# Substitutions in a nanobody modelled against a Desulfovibrionaceae acyl carrier protein

The starting design was a 114-residue nanobody (VHH) that sat against a largely helical surface of an acyl carrier protein from Desulfovibrionaceae. All structures and effects on binding described here were model predictions, and none was tested experimentally.

Target sequence: MQQKTPEEFLQFLADVLMYDEAPLAMQEPFPALVFDSTGKLMLAAAVEQEYGFSLSLDDLVSCRTPGEVYELINKRA

Starting design: QVQLVETGGGLVQPGGSLRLSCTASGFTFSIRAVTWYRQAPGKQRELVAVILLKFDVTNYTDSVRGRFTISRDNTKNMVYLQMNSLKPEDTAVYYCNVNRGDSWGQGTQVTVSS

This is the structural model for those sequences.
Amino acid sequence: MQQKTPEEFLQFLADVLMYDEAPLAMQEPFPALVFDSTGKLMLAAAVEQEYGFSLSLDDLVSCRTPGEVYELINKRA
Amino acid sequence: QVQLVETGGGLVQPGGSLRLSCTASGFTFSIRAVTWYRQAPGKQRELVAVILLKFDVTNYTDSVRGRFTISRDNTKNMVYLQMNSLKPEDTAVYYCNVNRGDSWGQGTQVTVSS
Repeated sequence: MQQKTPEEFLQFLADVLMYDEAPLAMQEPFPALVFDSTGKLMLAAAVEQEYGFSLSLDDLVSCRTPGEVYELINKRA
Repeated sequence: QVQLVETGGGLVQPGGSLRLSCTASGFTFSIRAVTWYRQAPGKQRELVAVILLKFDVTNYTDSVRGRFTISRDNTKNMVYLQMNSLKPEDTAVYYCNVNRGDSWGQGTQVTVSS
């Protein structure tokens, strides 16, 4: 699977989390309530489809920023 | 204005099955996601399952994974929650929600009791 650029990844997250109010940033925390348990389940499913591996909610609980999710995915790719 | 109607609840014995339906109307935006939640008396509303329609993917909280299946019927604009191997702990009012919005229906009661 072709790796996304940081910009492509931020758009992927915005689409998955349905966050259209402002651009996400790699090094800033997710906006409040966007990356809750519902958002994490949505992201885990989308990552499995896009990258072919499973993420647990525990994997995502440790991530505070889009950049940390990006690094997690890239380590497993 | 968004209107949500949940149906399909009822009384069932442990090990039984139910299929819940979610119908949404009164809106002009595209439905991008549907989420099922449940709330037992004295407890907070908790997440059950999600379907991301744009991506055609589903996911579940651990307590229901392998027993519940969320699906959709594109021709009828309906989303279902098939609940198998029901346990007393699944007793709750079940709600659907669209696009993580603020609109809620009245829910449908599921009671699992012998």

Residues are numbered sequentially along each chain, not by an antibody scheme. In CDR1, Arg32 and Ala33 lay against target Met18, and Arg32 formed a salt bridge with Asp20. Framework Tyr37 hydrogen-bonded to target Thr38, while framework Leu47 rested on Ser37, Thr38 and Leu41.

Binder Val50, Leu52, Val57 and Asn59 of CDR2 covered a helical stretch of the target comprising Leu41, Met42, Ala45 and Gln49, with Asn59 also hydrogen-bonding to the Leu41 backbone. Binder Lys54 paired with target Asp15, and Phe55 contacted Asp15, Val16 and Gln49. From CDR3, Arg100 reached across target Met18 and Met42 to Asp36 and the backbone of Leu17, Leu33 and Val34.

Each mutant was built on, and compared with, the best design up to that point, termed the parent.

## 1. p.Arg32Glu and p.Leu52Phe

With p.Arg32Glu in CDR1 and p.Leu52Phe in CDR2, the modelled interface deteriorated sharply, and the mutant could not be placed reliably on the target. In the parent, Arg32 paired with target Asp20 and Leu52 lay on Met42. Glutamate would bring like charges together, and phenylalanine might crowd the methionine, but this mutant could not separate the two effects.

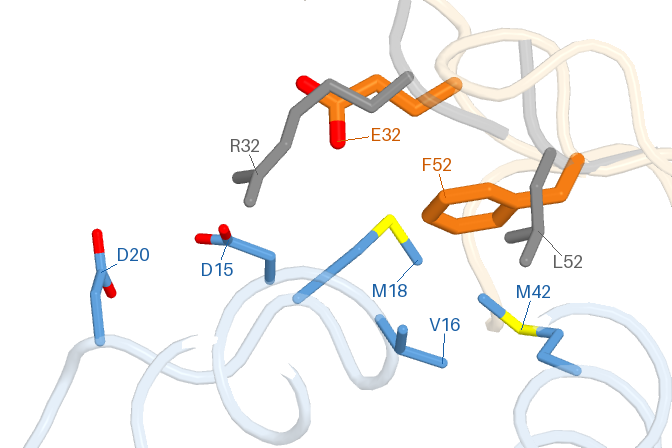
Substitutions p.Arg32Glu and p.Leu52Phe near target Met18, Asp20 and Met42, with old side chains in gray, new ones in orange and target residues in blue. Dashes in these pictures mark polar contacts in a single prediction; the text counts only contacts that most of the models share.

## 2. p.Arg100Leu

The CDR3 substitution p.Arg100Leu left predicted binding essentially unchanged. Leucine gave up arginine's backbone hydrogen bonds, its salt bridge with target Asp36 and its Met42 contact, and lay against Met18 and Thr38. Binder Tyr37 also lost its bond to Thr38, and Leu47 its contact with Leu41. Nonpolar packing may have compensated, as may avoiding the cost of stripping water from a charged group. The parent was retained.

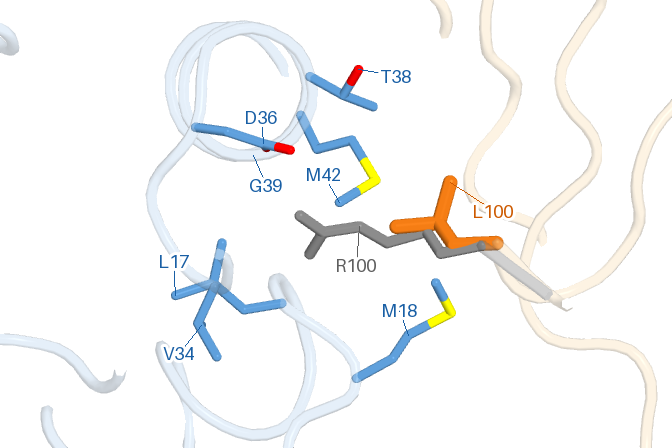
Substitution p.Arg100Leu with target Met18, Val34, Asp36, Thr38 and Met42.

## 3. p.Leu52Trp

The mutant carrying p.Leu52Trp in CDR2 was a much poorer predicted binder. Leucine had packed against target Met42, whereas tryptophan yielded no dependable arrangement of the complex. The rigid indole was probably too large for the space beside the methionine.

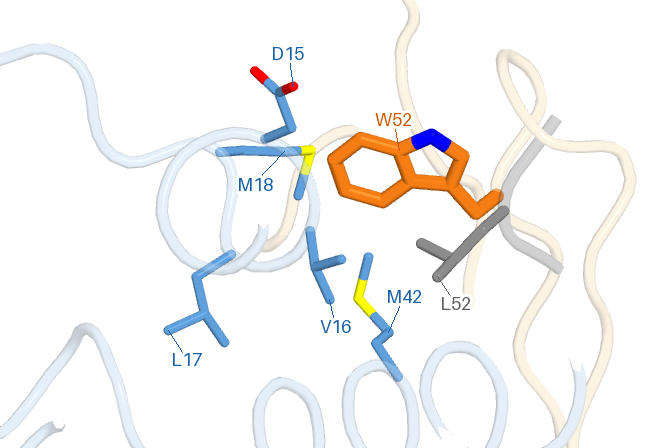
Substitution p.Leu52Trp with target Val16, Met18 and Met42.

## 4. p.Val57Met

With p.Val57Met in CDR2, the design came out behind in the prediction. Methionine kept valine's contacts with target Ala45 and Gln49 and added Ala46. The extra contact brought no benefit, perhaps because a long, flexible side chain was awkward to accommodate so close to the helix.

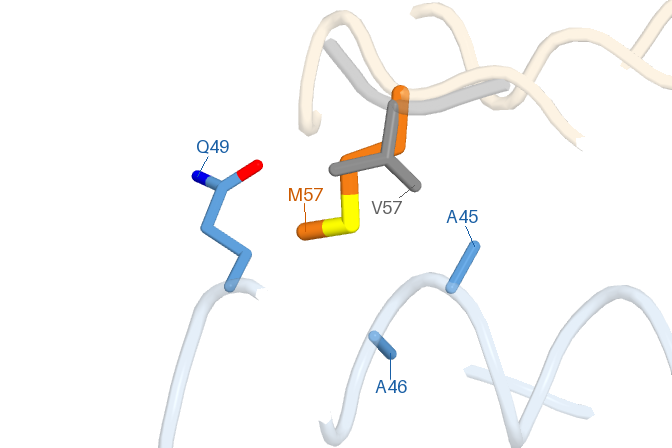
Substitution p.Val57Met with target Ala45, Ala46 and Gln49.

## 5. p.Phe55Ile

The predicted effect of p.Phe55Ile in CDR2 was negative. Phenylalanine had rested on target Asp15 and Val16, whereas isoleucine lay on Ala46, and the backbone hydrogen bond to Gln49 persisted. In this parent, the new contact apparently did not repay the loss of the ring's packing.

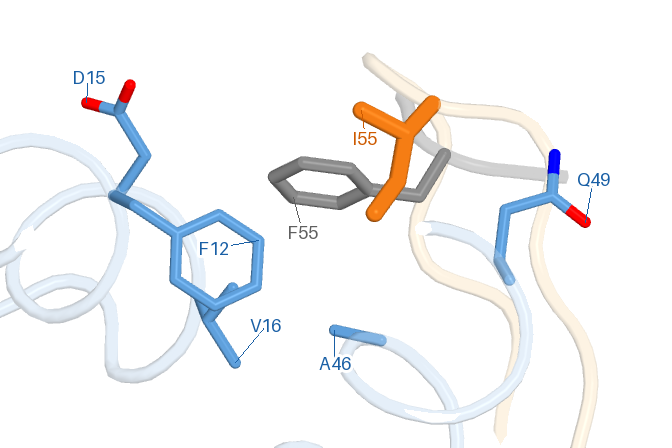
Substitution p.Phe55Ile with target Asp15, Val16, Ala46 and Gln49.

## 6. p.Val57Ala

The modelled interface improved with p.Val57Ala in CDR2. Valine had touched target Ala45 and Gln49, while alanine touched only Ala45. Taken with the methionine result, this suggested that a small side chain let the loop settle more comfortably against the helix. The mutant became the parent.

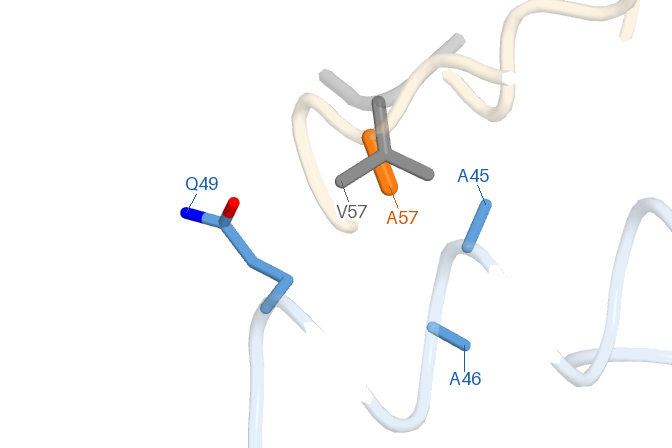
Substitution p.Val57Ala with target Ala45, Ala46 and Gln49.

## 7. p.Phe55Ile

Introduced alongside Ala57, p.Phe55Ile gave a design that was predicted to bind more tightly. In this parent, Phe55 lay on target Phe12, Asp15 and Val16. Isoleucine instead packed against Ala46 and Gln49, with a backbone hydrogen bond to the latter.

The change spread across the interface. Binder Leu52 gained contact with target Ala46, Leu47 gained Ser37, and Arg32 traded its Asp20 salt bridge for a hydrogen bond to the Asp15 backbone. The Lys54 salt bridge to target Asp15 and the Asn59 bond to the Leu41 backbone were lost.

The same substitution had been unfavorable beside Val57, so its value depended on that neighbor. Alanine plausibly left room for isoleucine to fit against the helix. Ala57 and Ile55 were both carried forward.

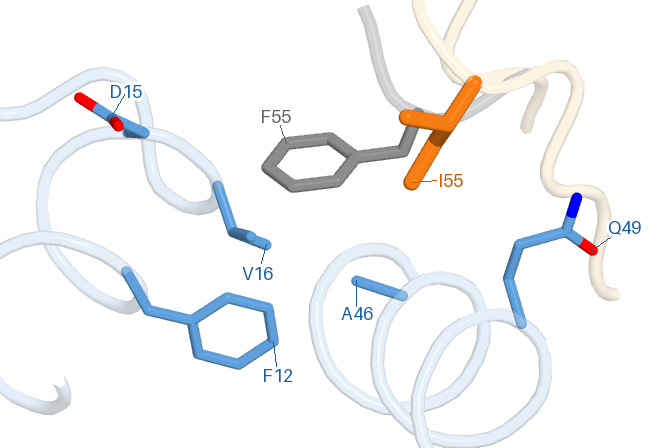
Substitution p.Phe55Ile with target Phe12, Asp15, Val16, Ala46 and Gln49.

## 8. p.Thr58Tyr

The prediction was about level with the parent's after p.Thr58Tyr in CDR2. Both threonine and tyrosine only grazed target Ala45, so the added ring probably had little to engage. The substitution was not kept.

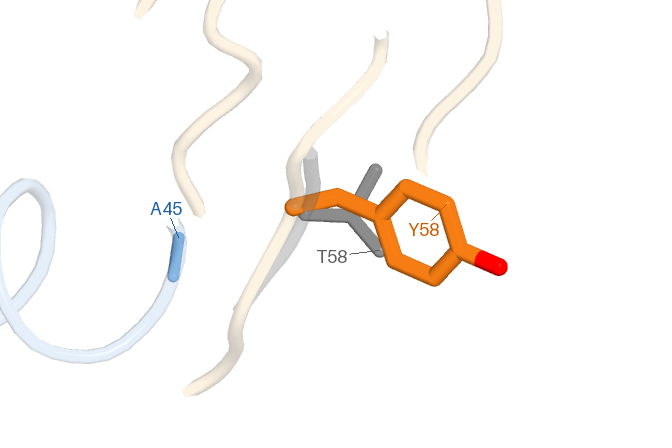
Substitution p.Thr58Tyr with target Ala45.

## 9. p.Arg32Ile and p.Ala33Ser

Together, p.Arg32Ile and p.Ala33Ser in CDR1 had a strongly negative predicted effect. Ile32 still lay on target Met18 but lacked arginine's hydrogen bond to the Asp15 backbone. Ser33, like the alanine before it, was in marginal contact with Met18 and Met42. Removing a positive charge near acidic residues could have been costly, as could placing a hydroxyl beside methionines, and neither substitution was examined alone.

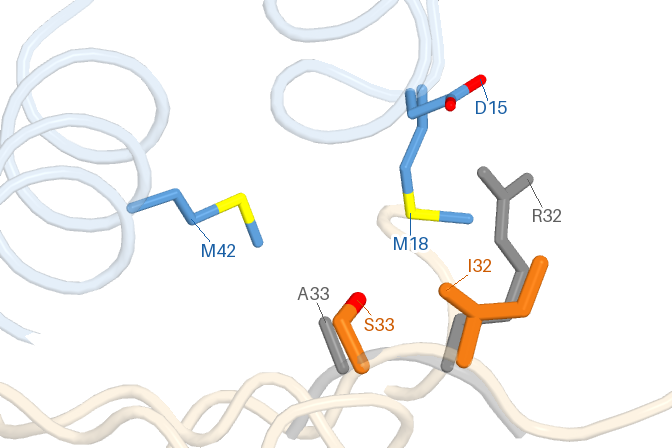
Substitutions p.Arg32Ile and p.Ala33Ser with target Asp15, Met18 and Met42.

## 10. p.Asn59Arg

With p.Asn59Arg in CDR2, the nanobody was predicted to bind more weakly. Arginine preserved asparagine's packing on target Leu41 and Ala45, added Ala44 and hydrogen-bonded to the backbone of target Leu55. These gains did not explain the outcome, although confining a long, charged side chain against a mostly nonpolar patch may have carried a penalty.

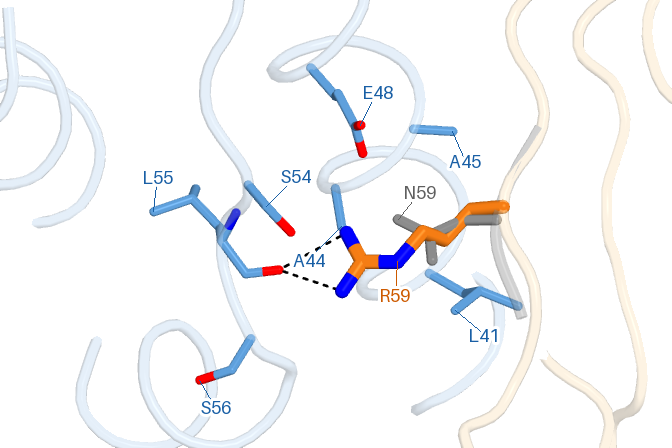
Substitution p.Asn59Arg with target Leu41, Ala44, Ala45 and Leu55.

## 11. p.Asn59Leu

The p.Asn59Leu mutant fell far behind in the prediction, and its position on the target was uncertain. Leucine might have seemed suited to target Leu41 and Ala45, on which asparagine rested. The site may instead have required the flat, polar amide, which had hydrogen-bonded to the Leu41 backbone in earlier designs, though not in this parent.

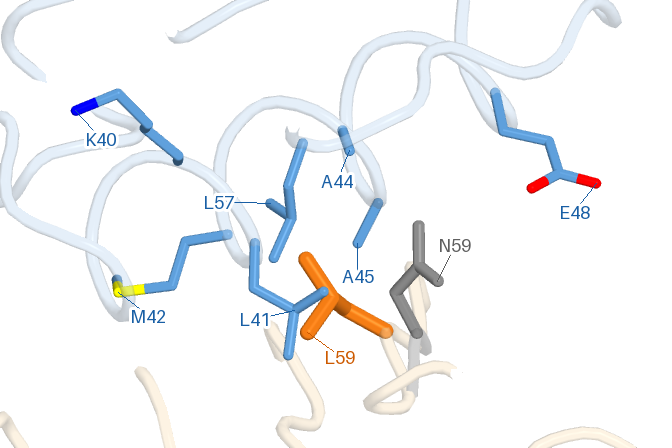
Substitution p.Asn59Leu, laid onto the parent's pose, with target Leu41, Ala44 and Ala45.

## 12. p.Arg100Tyr

Introducing p.Arg100Tyr in CDR3 made the design a far poorer predicted binder. Arginine had formed a salt bridge with target Asp36 and bonded to the backbone of Leu17 and Val34. Tyrosine hydrogen-bonded to Asp36 and the Leu33 backbone and packed on Asp36, Thr38 and Met42. It lost contact with Met18, which binder Ala33 now packed against.

Since leucine had been tolerated in an earlier parent, loss of charge alone was an unlikely explanation. The stiff ring may have fitted poorly where aliphatic chains could lie along Met18.

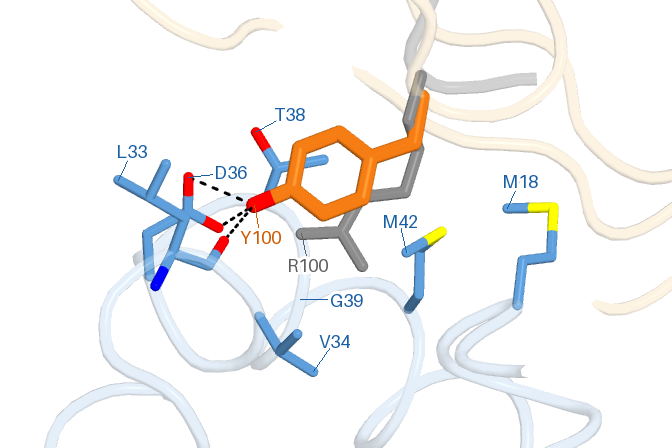
Substitution p.Arg100Tyr with target Met18, Leu33, Asp36, Thr38 and Met42.

## 13. p.Asp56Tyr

The modelled interface deteriorated markedly with p.Asp56Tyr in CDR2. Neither residue did more than brush target Gln49, so direct contacts did not account for the result. Binder Ile55 lost its backbone hydrogen bond to Gln49, while Asn59 regained its bond to the Leu41 backbone. This shift suggested that aspartate helped to set the shape of the loop.

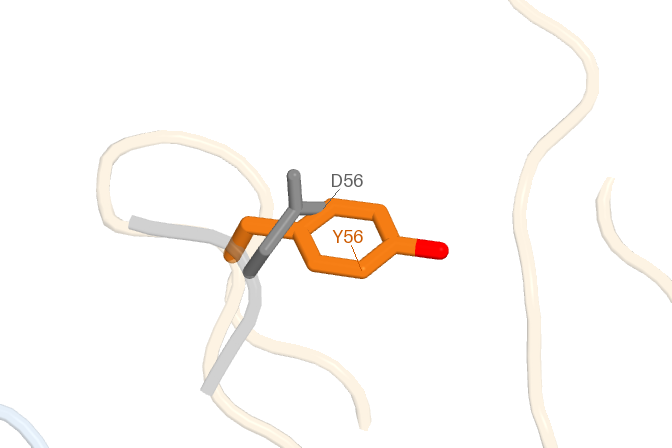
Substitution p.Asp56Tyr, with no target residue close enough to be drawn.

## 14. p.Asn59Phe

For p.Asn59Phe, the predicted effect was large and negative. No credible bound arrangement emerged once the ring replaced the amide that had rested on target Leu41 and Ala45. Arginine, leucine and phenylalanine had now all fared worse than asparagine, consistent with a site that favored a compact, polar residue.

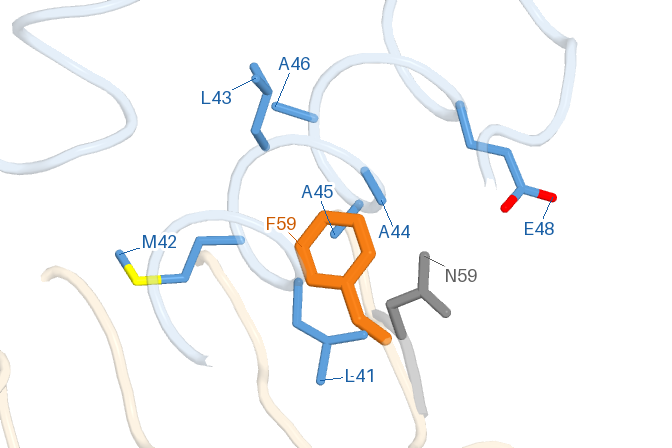
Substitution p.Asn59Phe, laid onto the parent's pose, with target Leu41, Ala44, Ala45 and Glu48.

## 15. p.Leu52Phe

On its own, p.Leu52Phe was predicted to make the nanobody bind much more weakly. Leucine had lain on target Met42 and Ala46, whereas phenylalanine contacted Val16, Met42 and Ala45. Binder Asn59 regained its bond to the Leu41 backbone, but Leu47 lost target Ser37, Val50 lost Leu41 and Ile55 lost Ala46. The ring appeared to pry neighboring residues away from the helix. It may therefore have contributed to the result for mutant 1, although the parents differed.

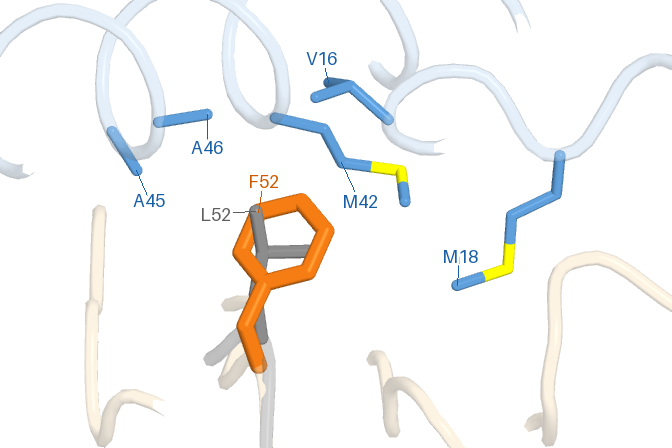
Substitution p.Leu52Phe with target Val16, Met42, Ala45 and Ala46.

## 16. p.Leu52Ser

The design bearing p.Leu52Ser came out far behind in the prediction, with no well-defined placement on the target. Serine was presumably too short and polar to replace leucine's packing on target Met42 and Ala46. Along with the aromatic mutants, this pointed to a narrow preference for a medium-sized aliphatic side chain.

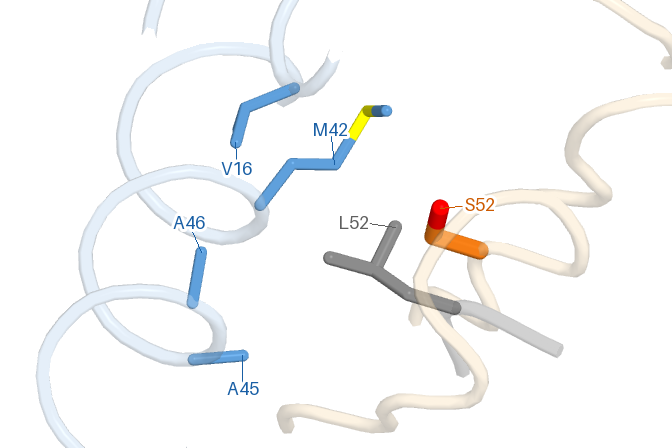
Substitution p.Leu52Ser with target Val16, Met42, Ala45 and Ala46.

## 17. p.Phe29Ser and p.Arg100Lys

Combining p.Phe29Ser in CDR1 with p.Arg100Lys in CDR3 produced a better predicted binder. Position 29 made no consistent contact with the target before or after. Lysine retained arginine's salt bridge with target Asp36, its bond to the Val34 backbone and its packing on Met18 and Met42. It added Thr38 and exchanged the backbone bond to Leu17 for one to Leu33. Binder Arg32 returned from the Asp15 backbone to its Asp20 salt bridge, and Ala33 packed on Met18.

Lysine's slender chain and terminal charge plausibly suited this site, but Ser29 could have acted indirectly through CDR1, so neither could be credited alone. Both were kept.

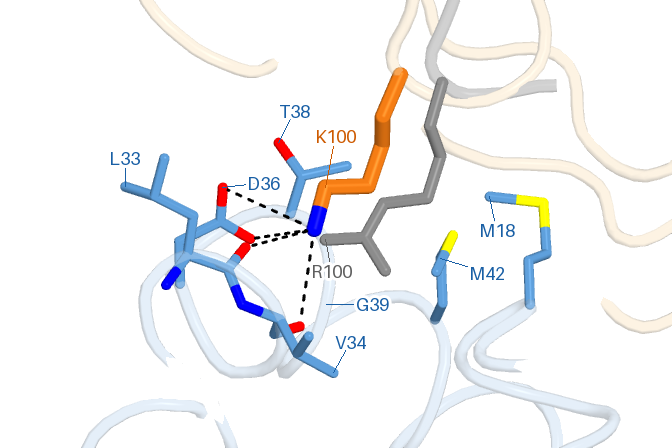
Substitution p.Arg100Lys with target Met18, Leu33, Val34, Asp36, Thr38 and Met42.

## Final design and preferences of the target

Mutant 17 was the best design overall. It carried p.Phe29Ser, p.Phe55Ile, p.Val57Ala and p.Arg100Lys, had a confidently modelled interface and came out far ahead of the starting design in the prediction.

Final design: QVQLVETGGGLVQPGGSLRLSCTASGFTSSIRAVTWYRQAPGKQRELVAVILLKIDATNYTDSVRGRFTISRDNTKNMVYLQMNSLKPEDTAVYYCNVNKGDSWGQGTQVTVSS

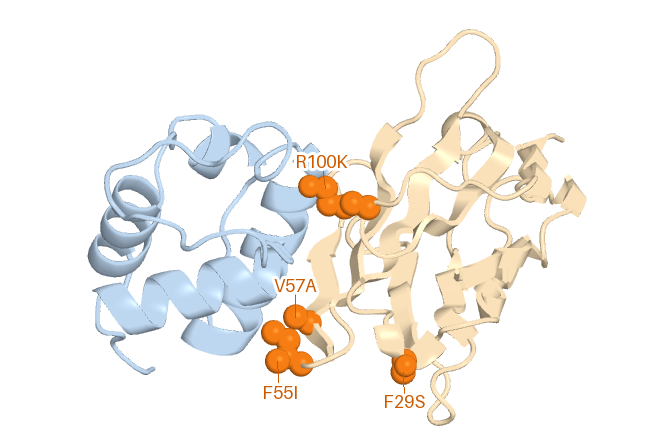
The final complex, with the target in pale blue, the binder in pale orange and side chains that differ from the start as orange spheres.

The predictions favored close, mostly aliphatic packing along the target helix from Leu41 to Gln49. Leucine suited binder position 52, over target Met42 and Ala46. A small alanine suited position 57, over Ala45 and Gln49, and isoleucine was favored at 55 when that alanine was present. Asparagine was preferred at 59, beside target Leu41 and Ala45. Binder Tyr37, Leu47 and Val50 covered target Ser37, Thr38, Leu41 and Met42 but were never varied.

Around target Met18, the best model used long, flexible, positively charged side chains that lay along the methionine and ended at an aspartate: binder Arg32 at Asp20 and Lys100 at Asp36. The evidence was less direct here, because Arg32 was changed only in double mutants, Lys100 arrived with Ser29, and leucine was tolerated at 100.

The predictions disfavored aromatic rings at binder positions 52, 56, 59 and 100, serine at 52, methionine at 57, and leucine or arginine at 59. Overall, they favored side chains sized to fit the helix and their own neighbors over larger ones that merely reached more of the target.